The target was cell division protein ZapA from Synergistaceae, possibly one domain of it: MDEAREIRSLGDGRYTFWIGRGRYTLSTKIDSARFIRIVEDAGALVEAFPQNLGQDERLVLALLALENRVEELNDKIDALTEKFGAGGDGR

The starting binder was an antibody Fv: VH: EVQLVESGPGLVKPSETLSLTCTVSRFINSGYLWTWIRQPPGKGLEWIGGIYGTGLPYYSSWAKSRVTISVDTSKNQFSLKLSSVTAADTAVYYCARKGPSYDGGGPGIDLWGQGTLVTVSS VL: DIQMTQSPSSLSASVGDRVTITCQSIKSGSLIDVGWYQQKPGKAPKLLIYEASNLQSGVPSRFSGSGSGTDFTLTISSLQPEDFATYYCAGLDLITLTYTFGQGTKVEIK

A model of the two together, with the target as the first chain:
Amino acid sequence: MDEAREIRSLGDGRYTFWIGRGRYTLSTKIDSARFIRIVEDAGALVEAFPQNLGQDERLVLALLALENRVEELNDKIDALTEKFGAGGDGR
Amino acid sequence: EVQLVESGPGLVKPSETLSLTCTVSRFINSGYLWTWIRQPPGKGLEWIGGIYGTGLPYYSSWAKSRVTISVDTSKNQFSLKLSSVTAADTAVYYCARKGPSYDGGGPGIDLWGQGTLVTVSS
Amino acid sequence: DIQMTQSPSSLSASVGDRVTITCQSIKSGSLIDVGWYQQKPGKAPKLLIYEASNLQSGVPSRFSGSGSGTDFTLTISSLQPEDFATYYCAGLDLITLTYTFGQGTKVEIK
Repeated sequence: MDEAREIRSLGDGRYTFWIGRGRYTLSTKIDSARFIRIVEDAGALVEAFPQNLGQDERLVLALLALENRVEELNDKIDALTEKFGAGGDGR
Repeated sequence: EVQLVESGPGLVKPSETLSLTCTVSRFINSGYLWTWIRQPPGKGLEWIGGIYGTGLPYYSSWAKSRVTISVDTSKNQFSLKLSSVTAADTAVYYCARKGPSYDGGGPGIDLWGQGTLVTVSS
Repeated sequence: DIQMTQSPSSLSASVGDRVTITCQSIKSGSLIDVGWYQQKPGKAPKLLIYEASNLQSGVPSRFSGSGSGTDFTLTISSLQPEDFATYYCAGLDLITLTYTFGQGTKVEIK
């Protein structure tokens, strides 16, 4: 059921792809391999949410989950910076 | 049909690292969560964590400090490393898969390996 | 992580009985997605119900799931000999994308 969901290059940095139930077309200067990974990651995240939710609800949950993940990563970075930066700020 | 098979040492010494690999009979799809669950003998199921095929990991709160889950899509494998093991880590370890919401097999944890017992003992 | 508390921890029932198992989310009250799993001794768990109430393909229709918010129920309408097993709920926290299993409910022959 998935061949229609592949990201497709239209040339010159234009792509068409699916995120959840939405199909999108946009242009980007991002490297092709990197952009494909971004789209695949975003799509996979949105598909983690229940089928009975609307597209807008799944997108909002995906945004909240991403924001939570960013907060967790920032906490980890802050902890590492305090551990190593506080004692050796000569670098 | 997709199958999951756990492999790795069945005996691990205390304080060392438990290392398991799950081999997927087909390619690892980025839309699935590839996950590890364990069950101590006579006890309940405990979710450890999982990883999407793109390499983005998620962990239970206890696992964050000791567990690394990784994926190698070129080998159709994902792995578990659990550091600093104790007798409390003795369990049957399952690899499993959660499907995406559009998969006809359901968006639950719908495919499980047979499980492998790992004993932590001197 | 969310907590999932199952009730009862065990029960005894006869073939033909209606069995009800409950699962409650504690601490979170957040958006969760609940699935139900069956496990027989020496075997891997098997998915029964996904998204609280959807019957997984190949699962007998005597199994049903219900609930929302914090309270979820698995029902077996007429217990069969093959249904003597341990049942687990699992909650997915939709913000952290982490799972928690309930402690399990063992269904034994009376």

The site combined a helical surface, including Asp41, Glu47, Ala48, Arg58 and the stretch from Leu64 to Glu72, with a loop carrying Phe49, Pro50 and Gln51. Target residues appear without a prefix, while H: and L: mark the binder's heavy and light chains, each numbered sequentially. All structures and binding outcomes described here were computed, not measured.

At the start, CDR-H3 met Glu47, Ala48, Gln51 and Arg58, while CDR-H2 reached Asp41, Ala48 and Arg69. The light chain covered the target loop and the helix beside it. Each trial was built on, and compared with, the best design so far, called the baseline.

In the first trial, H:Pro100Leu + H:Ser101Arg was expected to reduce affinity. In CDR-H3, H:Pro100 had only grazed Glu47, but H:Ser101 had paired its backbone with that of Glu47 and made further hydrogen bonds to Glu47, Arg58 and Gln51. The variant could not be placed confidently on the target. Arginine may have been too long for this close network, although losing the proline could also have loosened the loop.

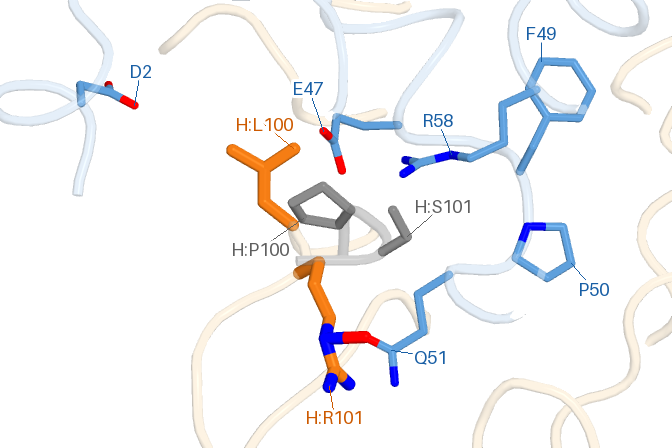
H:Pro100Leu + H:Ser101Arg near Glu47, Gln51 and Arg58, with old side chains in gray, new ones in orange and target residues in blue. Only one of the repeated predictions is pictured each time, with dashes for its possible hydrogen bonds; the text counts only contacts that most of the models share.

Predicted affinity fell with L:Leu92Ile in CDR-L3. The leucine had made only marginal contact with Ala48, yet no reliable complex emerged with its isomer. So faint a contact did not explain the loss; branching closer to the backbone perhaps disturbed the loop's own packing.

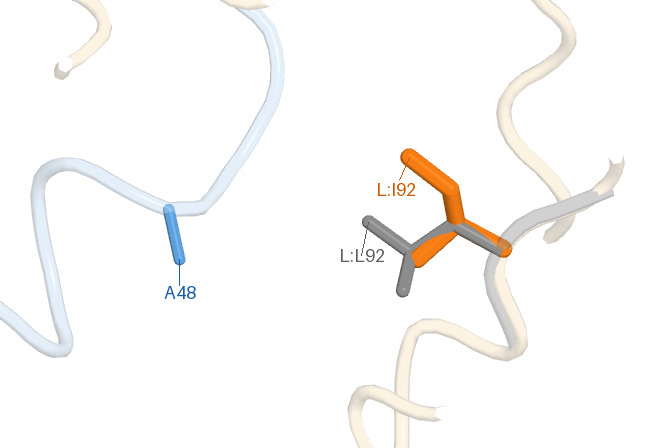
L:Leu92Ile beside Ala48.

H:Tyr52Glu + H:Tyr58Arg was expected to hurt. These CDR-H2 edits put charges in place of two aromatic rings, the first resting on Ala48 and the second brushing Leu45 and Arg69. The binding mode became uncertain. Glutamate would be a poor cover for an alanine methyl group, and arginine might repel Arg69, but the two effects were not separated.

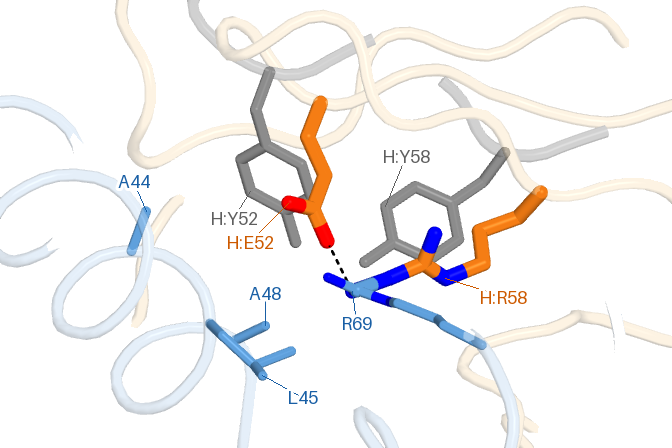
H:Tyr52Glu + H:Tyr58Arg with Ala44, Leu45, Ala48 and Arg69.

H:Pro57Ala left predicted affinity about the same, and the baseline stood. This CDR-H2 position hydrogen-bonded to Arg69 through its backbone both before and after the edit, which suggested that the proline ring was dispensable.

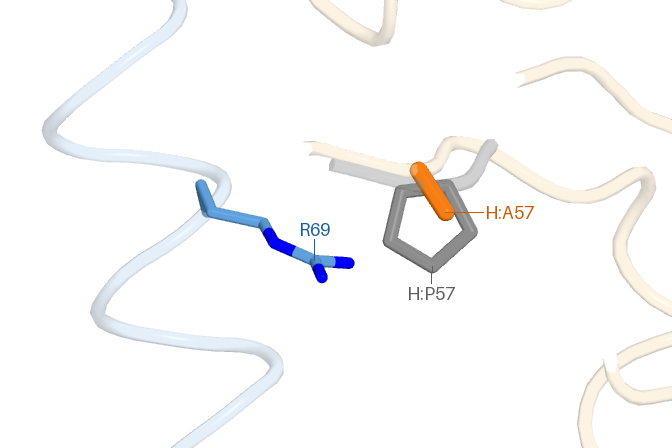
H:Pro57Ala next to Arg69.

With L:Glu51Asp in CDR-L2, predicted affinity rose, and the variant became the baseline. Glutamate had lain against Pro50 and Gln51 and hydrogen-bonded to the Gln51 backbone. Aspartate gave up the packing on Gln51 but kept the other two interactions. Being one methylene shorter, it plausibly made the same bond with less flexibility to surrender and less crowding against the target loop.

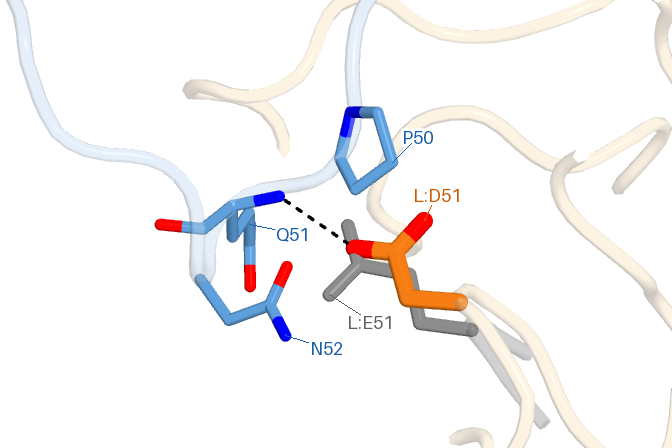
L:Glu51Asp beside Pro50, Gln51 and Asn52.

H:Ser101Glu + L:Ile95Asp was expected to reduce affinity sharply. It replaced both the serine bonded to Glu47, Gln51 and Arg58 and a CDR-L3 isoleucine that lay against Leu64 and Asn68, and the model found no convincing arrangement of the partners. Either edit could have been responsible: one brought a larger, acidic group toward Glu47, and the other put a charge against a leucine.

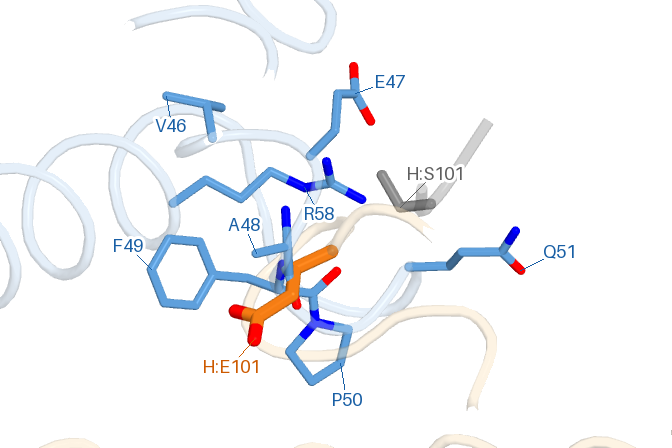
H:Ser101Glu, laid onto the earlier design's pose, near Glu47, Gln51 and Arg58.

Predicted affinity barely moved with H:Ser30Asp + H:Pro57Trp, which was not kept. In CDR-H1, the serine's light touch on Ala44 gave way to no steady contact. The tryptophan preserved the backbone bond to Arg69 and added packing against that residue. Unless the two edits offset each other, H:57 seemed indifferent to side-chain size, as would suit a position that binds through its main chain.

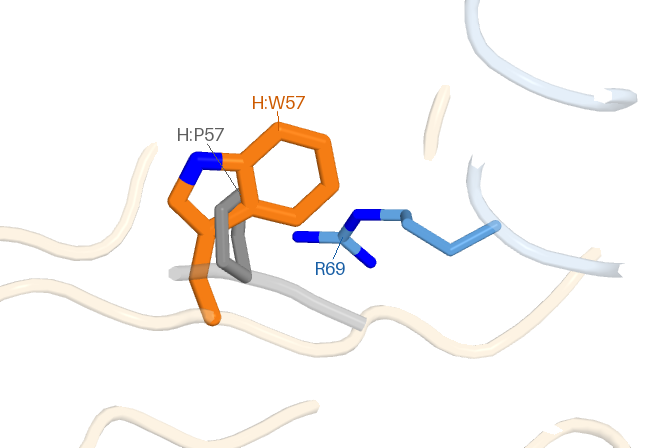
H:Pro57Trp alongside Arg69.

H:Pro100Phe + H:Tyr102Leu was expected to hurt. Both original CDR-H3 residues had leaned on Glu47 in the baseline, and so did both replacements. The leucine also reached Gly20 and formed a backbone hydrogen bond to Glu47. These added contacts did not account for the decline, which may instead have reflected the loss of proline's rigidity or of the tyrosine ring.

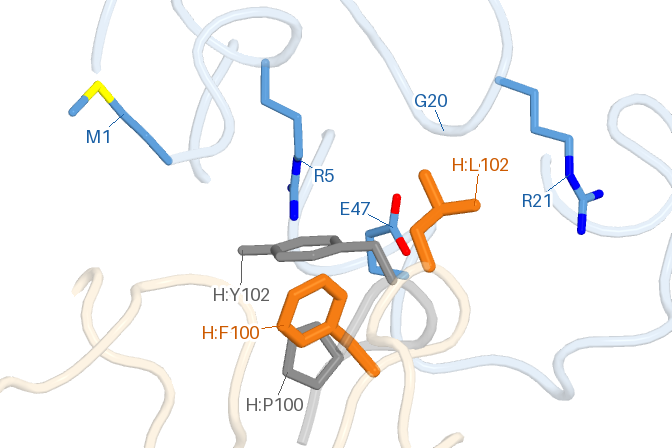
H:Pro100Phe + H:Tyr102Leu with Gly20, Arg21 and Glu47.

Predicted affinity fell steeply with L:Asp33Tyr + L:Ile95Asn. The CDR-L1 aspartate had sat against Pro50 and the isoleucine against Leu64 and Asn68, and after the edits the complex could not be modelled with confidence. Tyrosine may have crowded Pro50, while asparagine, though similar to isoleucine in size, offered a polar amide where a hydrocarbon had met Leu64.

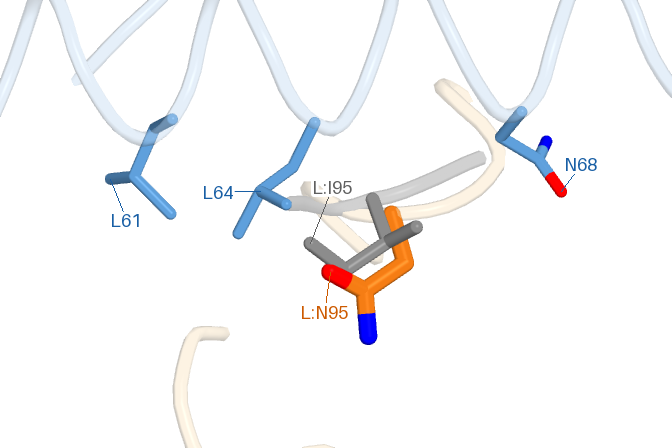
L:Ile95Asn, superimposed on the earlier design's pose, near Leu61, Leu64 and Asn68.

L:Ile95Gly + L:Thr96Tyr was expected to hurt badly. Glycine removed the side chain covering Leu64 and Asn68, and tyrosine replaced a threonine that had only skimmed Asn68 and Glu72. No dependable binding mode remained. Every variant lacking L:Ile95 had fared much worse, which pointed to a need for nonpolar bulk there, although each had also carried a second edit.

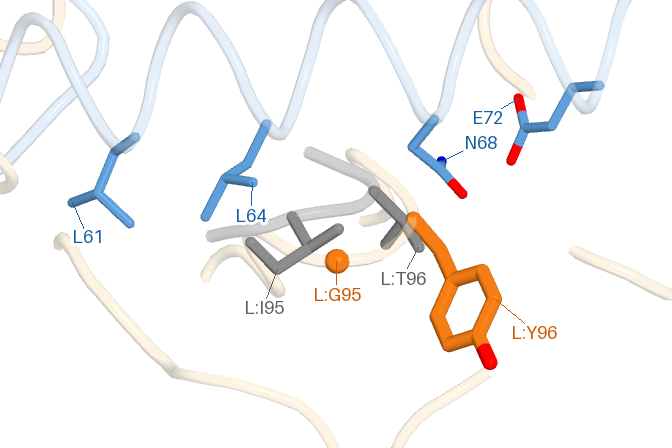
L:Ile95Gly + L:Thr96Tyr, laid onto the earlier design's pose, with Leu64, Asn68 and Glu72.

H:Ser101Asp on its own brought a large fall in predicted affinity. The serine's network with Glu47, Gln51 and Arg58 gave way to an uncertain complex. Aspartate might seem a natural partner for Arg58, but it is larger than serine, cannot donate a hydrogen bond as a hydroxyl does, and would sit close to the like charge of Glu47.

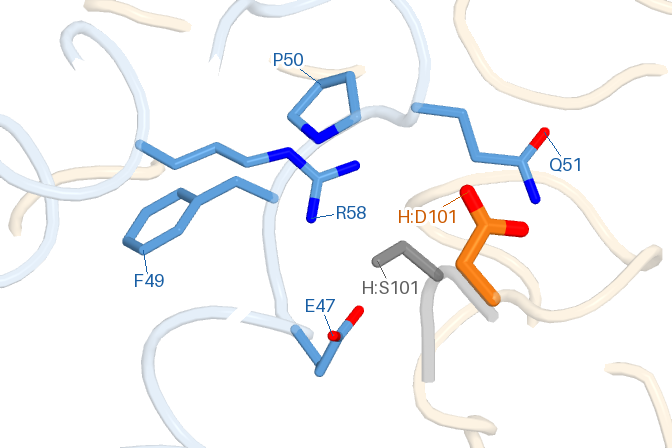
H:Ser101Asp, overlaid on the earlier design's pose, near Glu47, Gln51 and Arg58.

H:Pro107Val in CDR-H3 was expected neither to help nor to hurt appreciably, and it was set aside. Proline had loosely bordered the segment from Glu47 to Gln51, whereas valine packed against Ala48, Phe49 and Pro50. At the same time, H:Lys98 lost its hydrogen bond to the Ala48 backbone. The nonpolar gain and the polar loss may have cancelled.

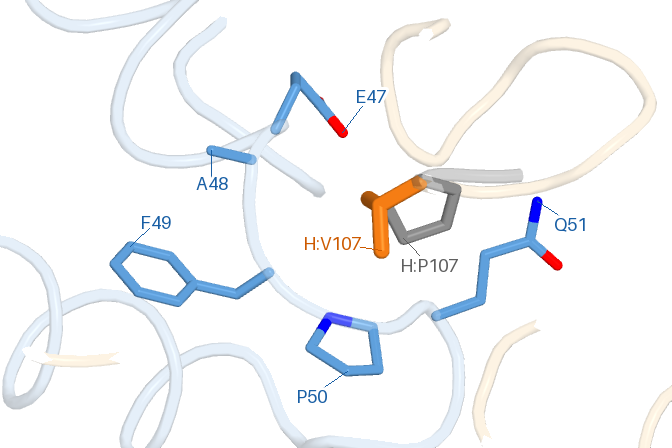
H:Pro107Val against Ala48, Phe49 and Pro50.

At the adjacent position, H:Gly106Asn was expected to reduce affinity greatly. The glycine had scarcely touched Gln51, yet the variant could not be positioned reliably. Direct contact offered little explanation. Glycine fits tight spaces and adopts backbone angles that most residues resist, and CDR-H3 may have relied on either property.

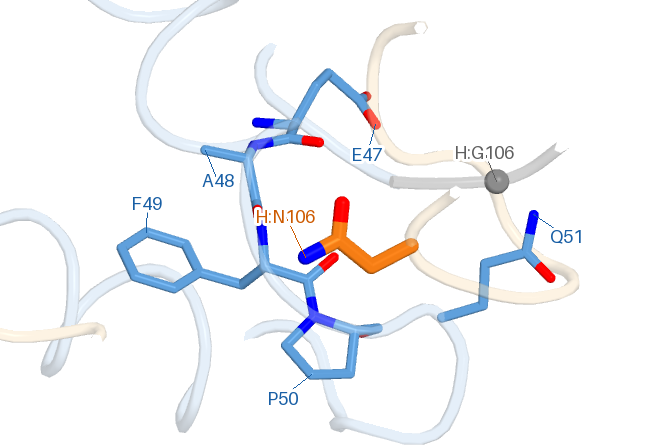
H:Gly106Asn, set onto the earlier design's pose, near the segment from Glu47 to Gln51.

Predicted affinity dropped far below the baseline with H:Asp103Tyr. This CDR-H3 residue had likewise only brushed Gln51, and the tyrosine variant gave no trustworthy complex. The contacts left the cause open, but the aspartate may have helped shape the loop, or the ring may have lacked room.

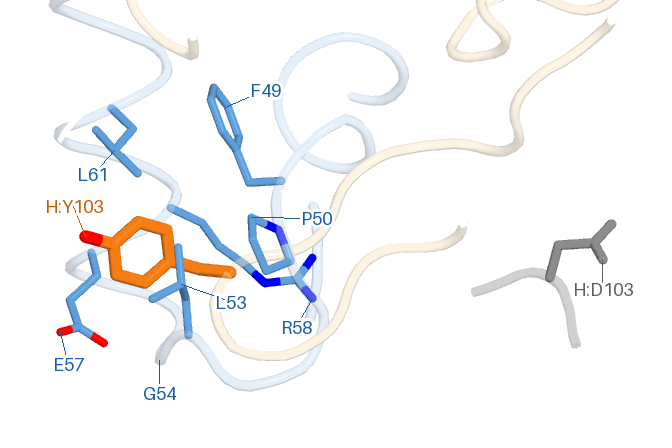
H:Asp103Tyr, laid onto the earlier design's pose, near Phe49, Pro50, Glu57 and Arg58.

H:Ser101Trp was expected to hurt severely. With an indole in place of the hydroxyl, the serine's bonding to Glu47, Gln51 and Arg58 was replaced by no well-defined interface. Basic, acidic and aromatic replacements had now all accompanied losses, with aspartate and tryptophan tested alone. Charge could not be the whole explanation, and the position appeared to need a small hydrogen-bonding group.

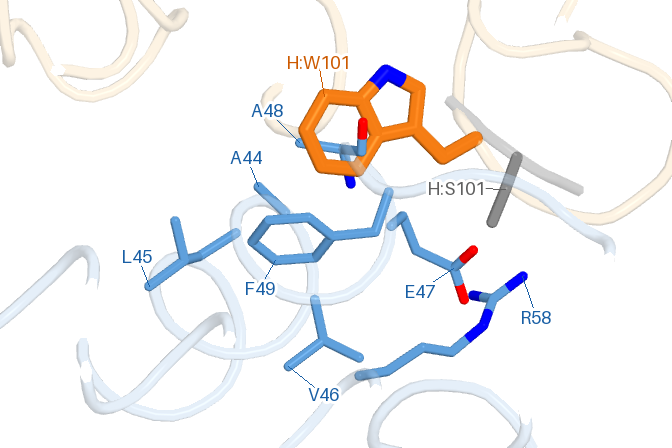
H:Ser101Trp, superimposed on the earlier design's pose, among Glu47, Ala48, Phe49 and Arg58.

L:Asp51Tyr was expected to reduce affinity by a wide margin. Aspartate had rested on Pro50 and bonded to the Gln51 backbone, whereas the tyrosine variant had no confidently predicted placement. Aromatic rings often stack well on proline, but the order here, aspartate over glutamate over tyrosine, suggested that a compact hydrogen-bond acceptor mattered more.

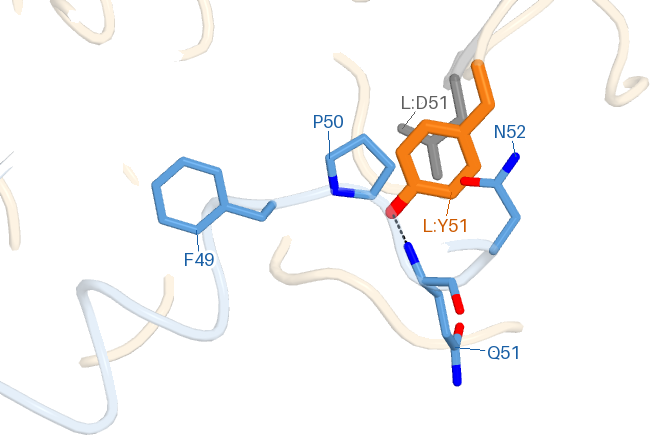
L:Asp51Tyr next to Pro50, Gln51 and Asn52.

Predicted affinity rose with H:Pro57Ala + L:Leu97Met, and both edits entered the baseline. Alanine again kept the backbone bond to Arg69. In CDR-L3, leucine had contacted Ala48, Phe49 and Ala65, while methionine settled against Leu45 and Ala48. Because H:Pro57Ala alone had been neutral on an earlier baseline, methionine was the likelier source of the gain. Its flexible, unbranched side chain may have fitted this nonpolar patch more comfortably.

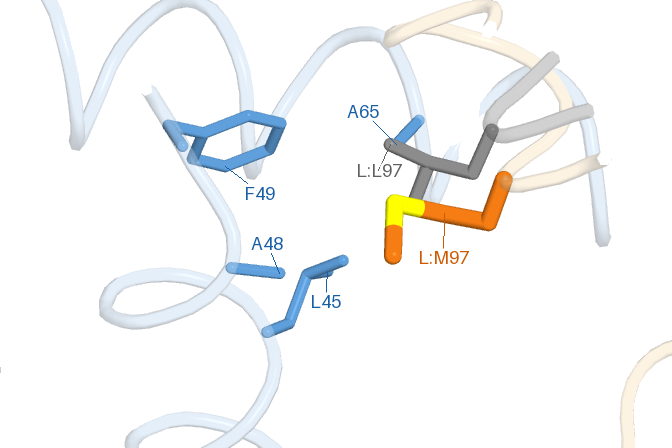
L:Leu97Met among Leu45, Ala48, Phe49 and Ala65.

H:Gly31His in CDR-H1 was expected to enhance affinity and was carried forward. Glycine had made no lasting contact with the target. Histidine lay across Gly43, Ala44 and Glu47, and the neighboring H:Ser30 now packed on Glu40. Glycine and alanine leave a shallow spot on a helix, which the flat imidazole probably filled, with its polarity suiting the acidic rim.

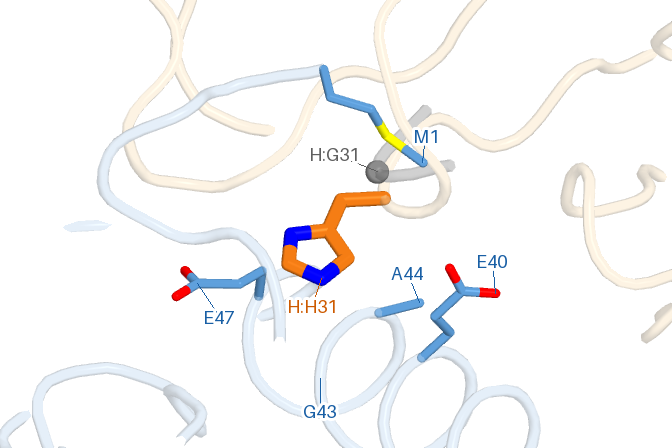
H:Gly31His with Glu40, Gly43, Ala44 and Glu47.

The best design overall therefore carried H:Gly31His + H:Pro57Ala + L:Glu51Asp + L:Leu97Met. Its predicted affinity was far above that of the starting Fv, although its interface was modelled with only moderate confidence.

Its sequences were: VH: EVQLVESGPGLVKPSETLSLTCTVSRFINSHYLWTWIRQPPGKGLEWIGGIYGTGLAYYSSWAKSRVTISVDTSKNQFSLKLSSVTAADTAVYYCARKGPSYDGGGPGIDLWGQGTLVTVSS VL: DIQMTQSPSSLSASVGDRVTITCQSIKSGSLIDVGWYQQKPGKAPKLLIYDASNLQSGVPSRFSGSGSGTDFTLTISSLQPEDFATYYCAGLDLITMTYTFGQGTKVEIK

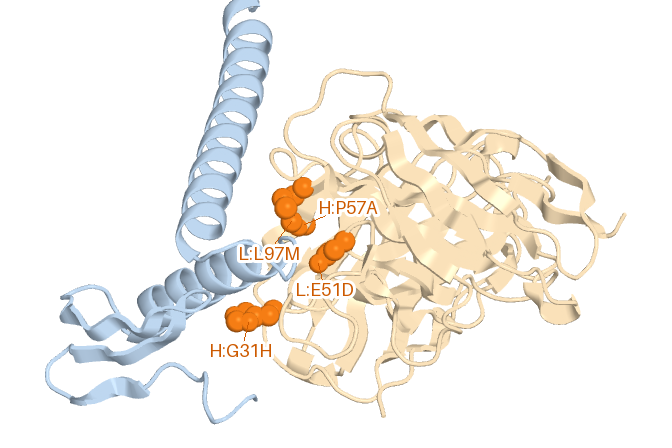
The final complex, with the target in pale blue, the binder in pale orange and side chains that differ from the start as orange spheres.

Taken together, the predictions favored small polar groups around Glu47 and the target loop: serine at H:101 to engage Glu47, Gln51 and Arg58, and aspartate at L:51 to meet Pro50 and the Gln51 backbone. On the helices they favored methionine at L:97 against Leu45 and Ala48, histidine at H:31 over Gly43 and Ala44 and, on less direct evidence, isoleucine at L:95 against Leu64 and Asn68. H:57 held Arg69 through its backbone and tolerated varied side chains. The final model also retained hydrogen bonds from H:Thr54 to Asp41 and from H:Lys98 to Ala48, a salt bridge between H:Lys64 and Glu72, and L:Leu94 packing on Phe49 and Pro50, though none of these binder residues was edited.

The predictions disfavored larger or charged residues at H:101, an aromatic ring at L:51, and the paired edits that stripped nonpolar side chains from L:95 or the tyrosines from CDR-H2. They also argued against treating lightly contacting residues as free to change, since single edits at H:Asp103, H:Gly106 and L:Leu92 were all expected to hurt.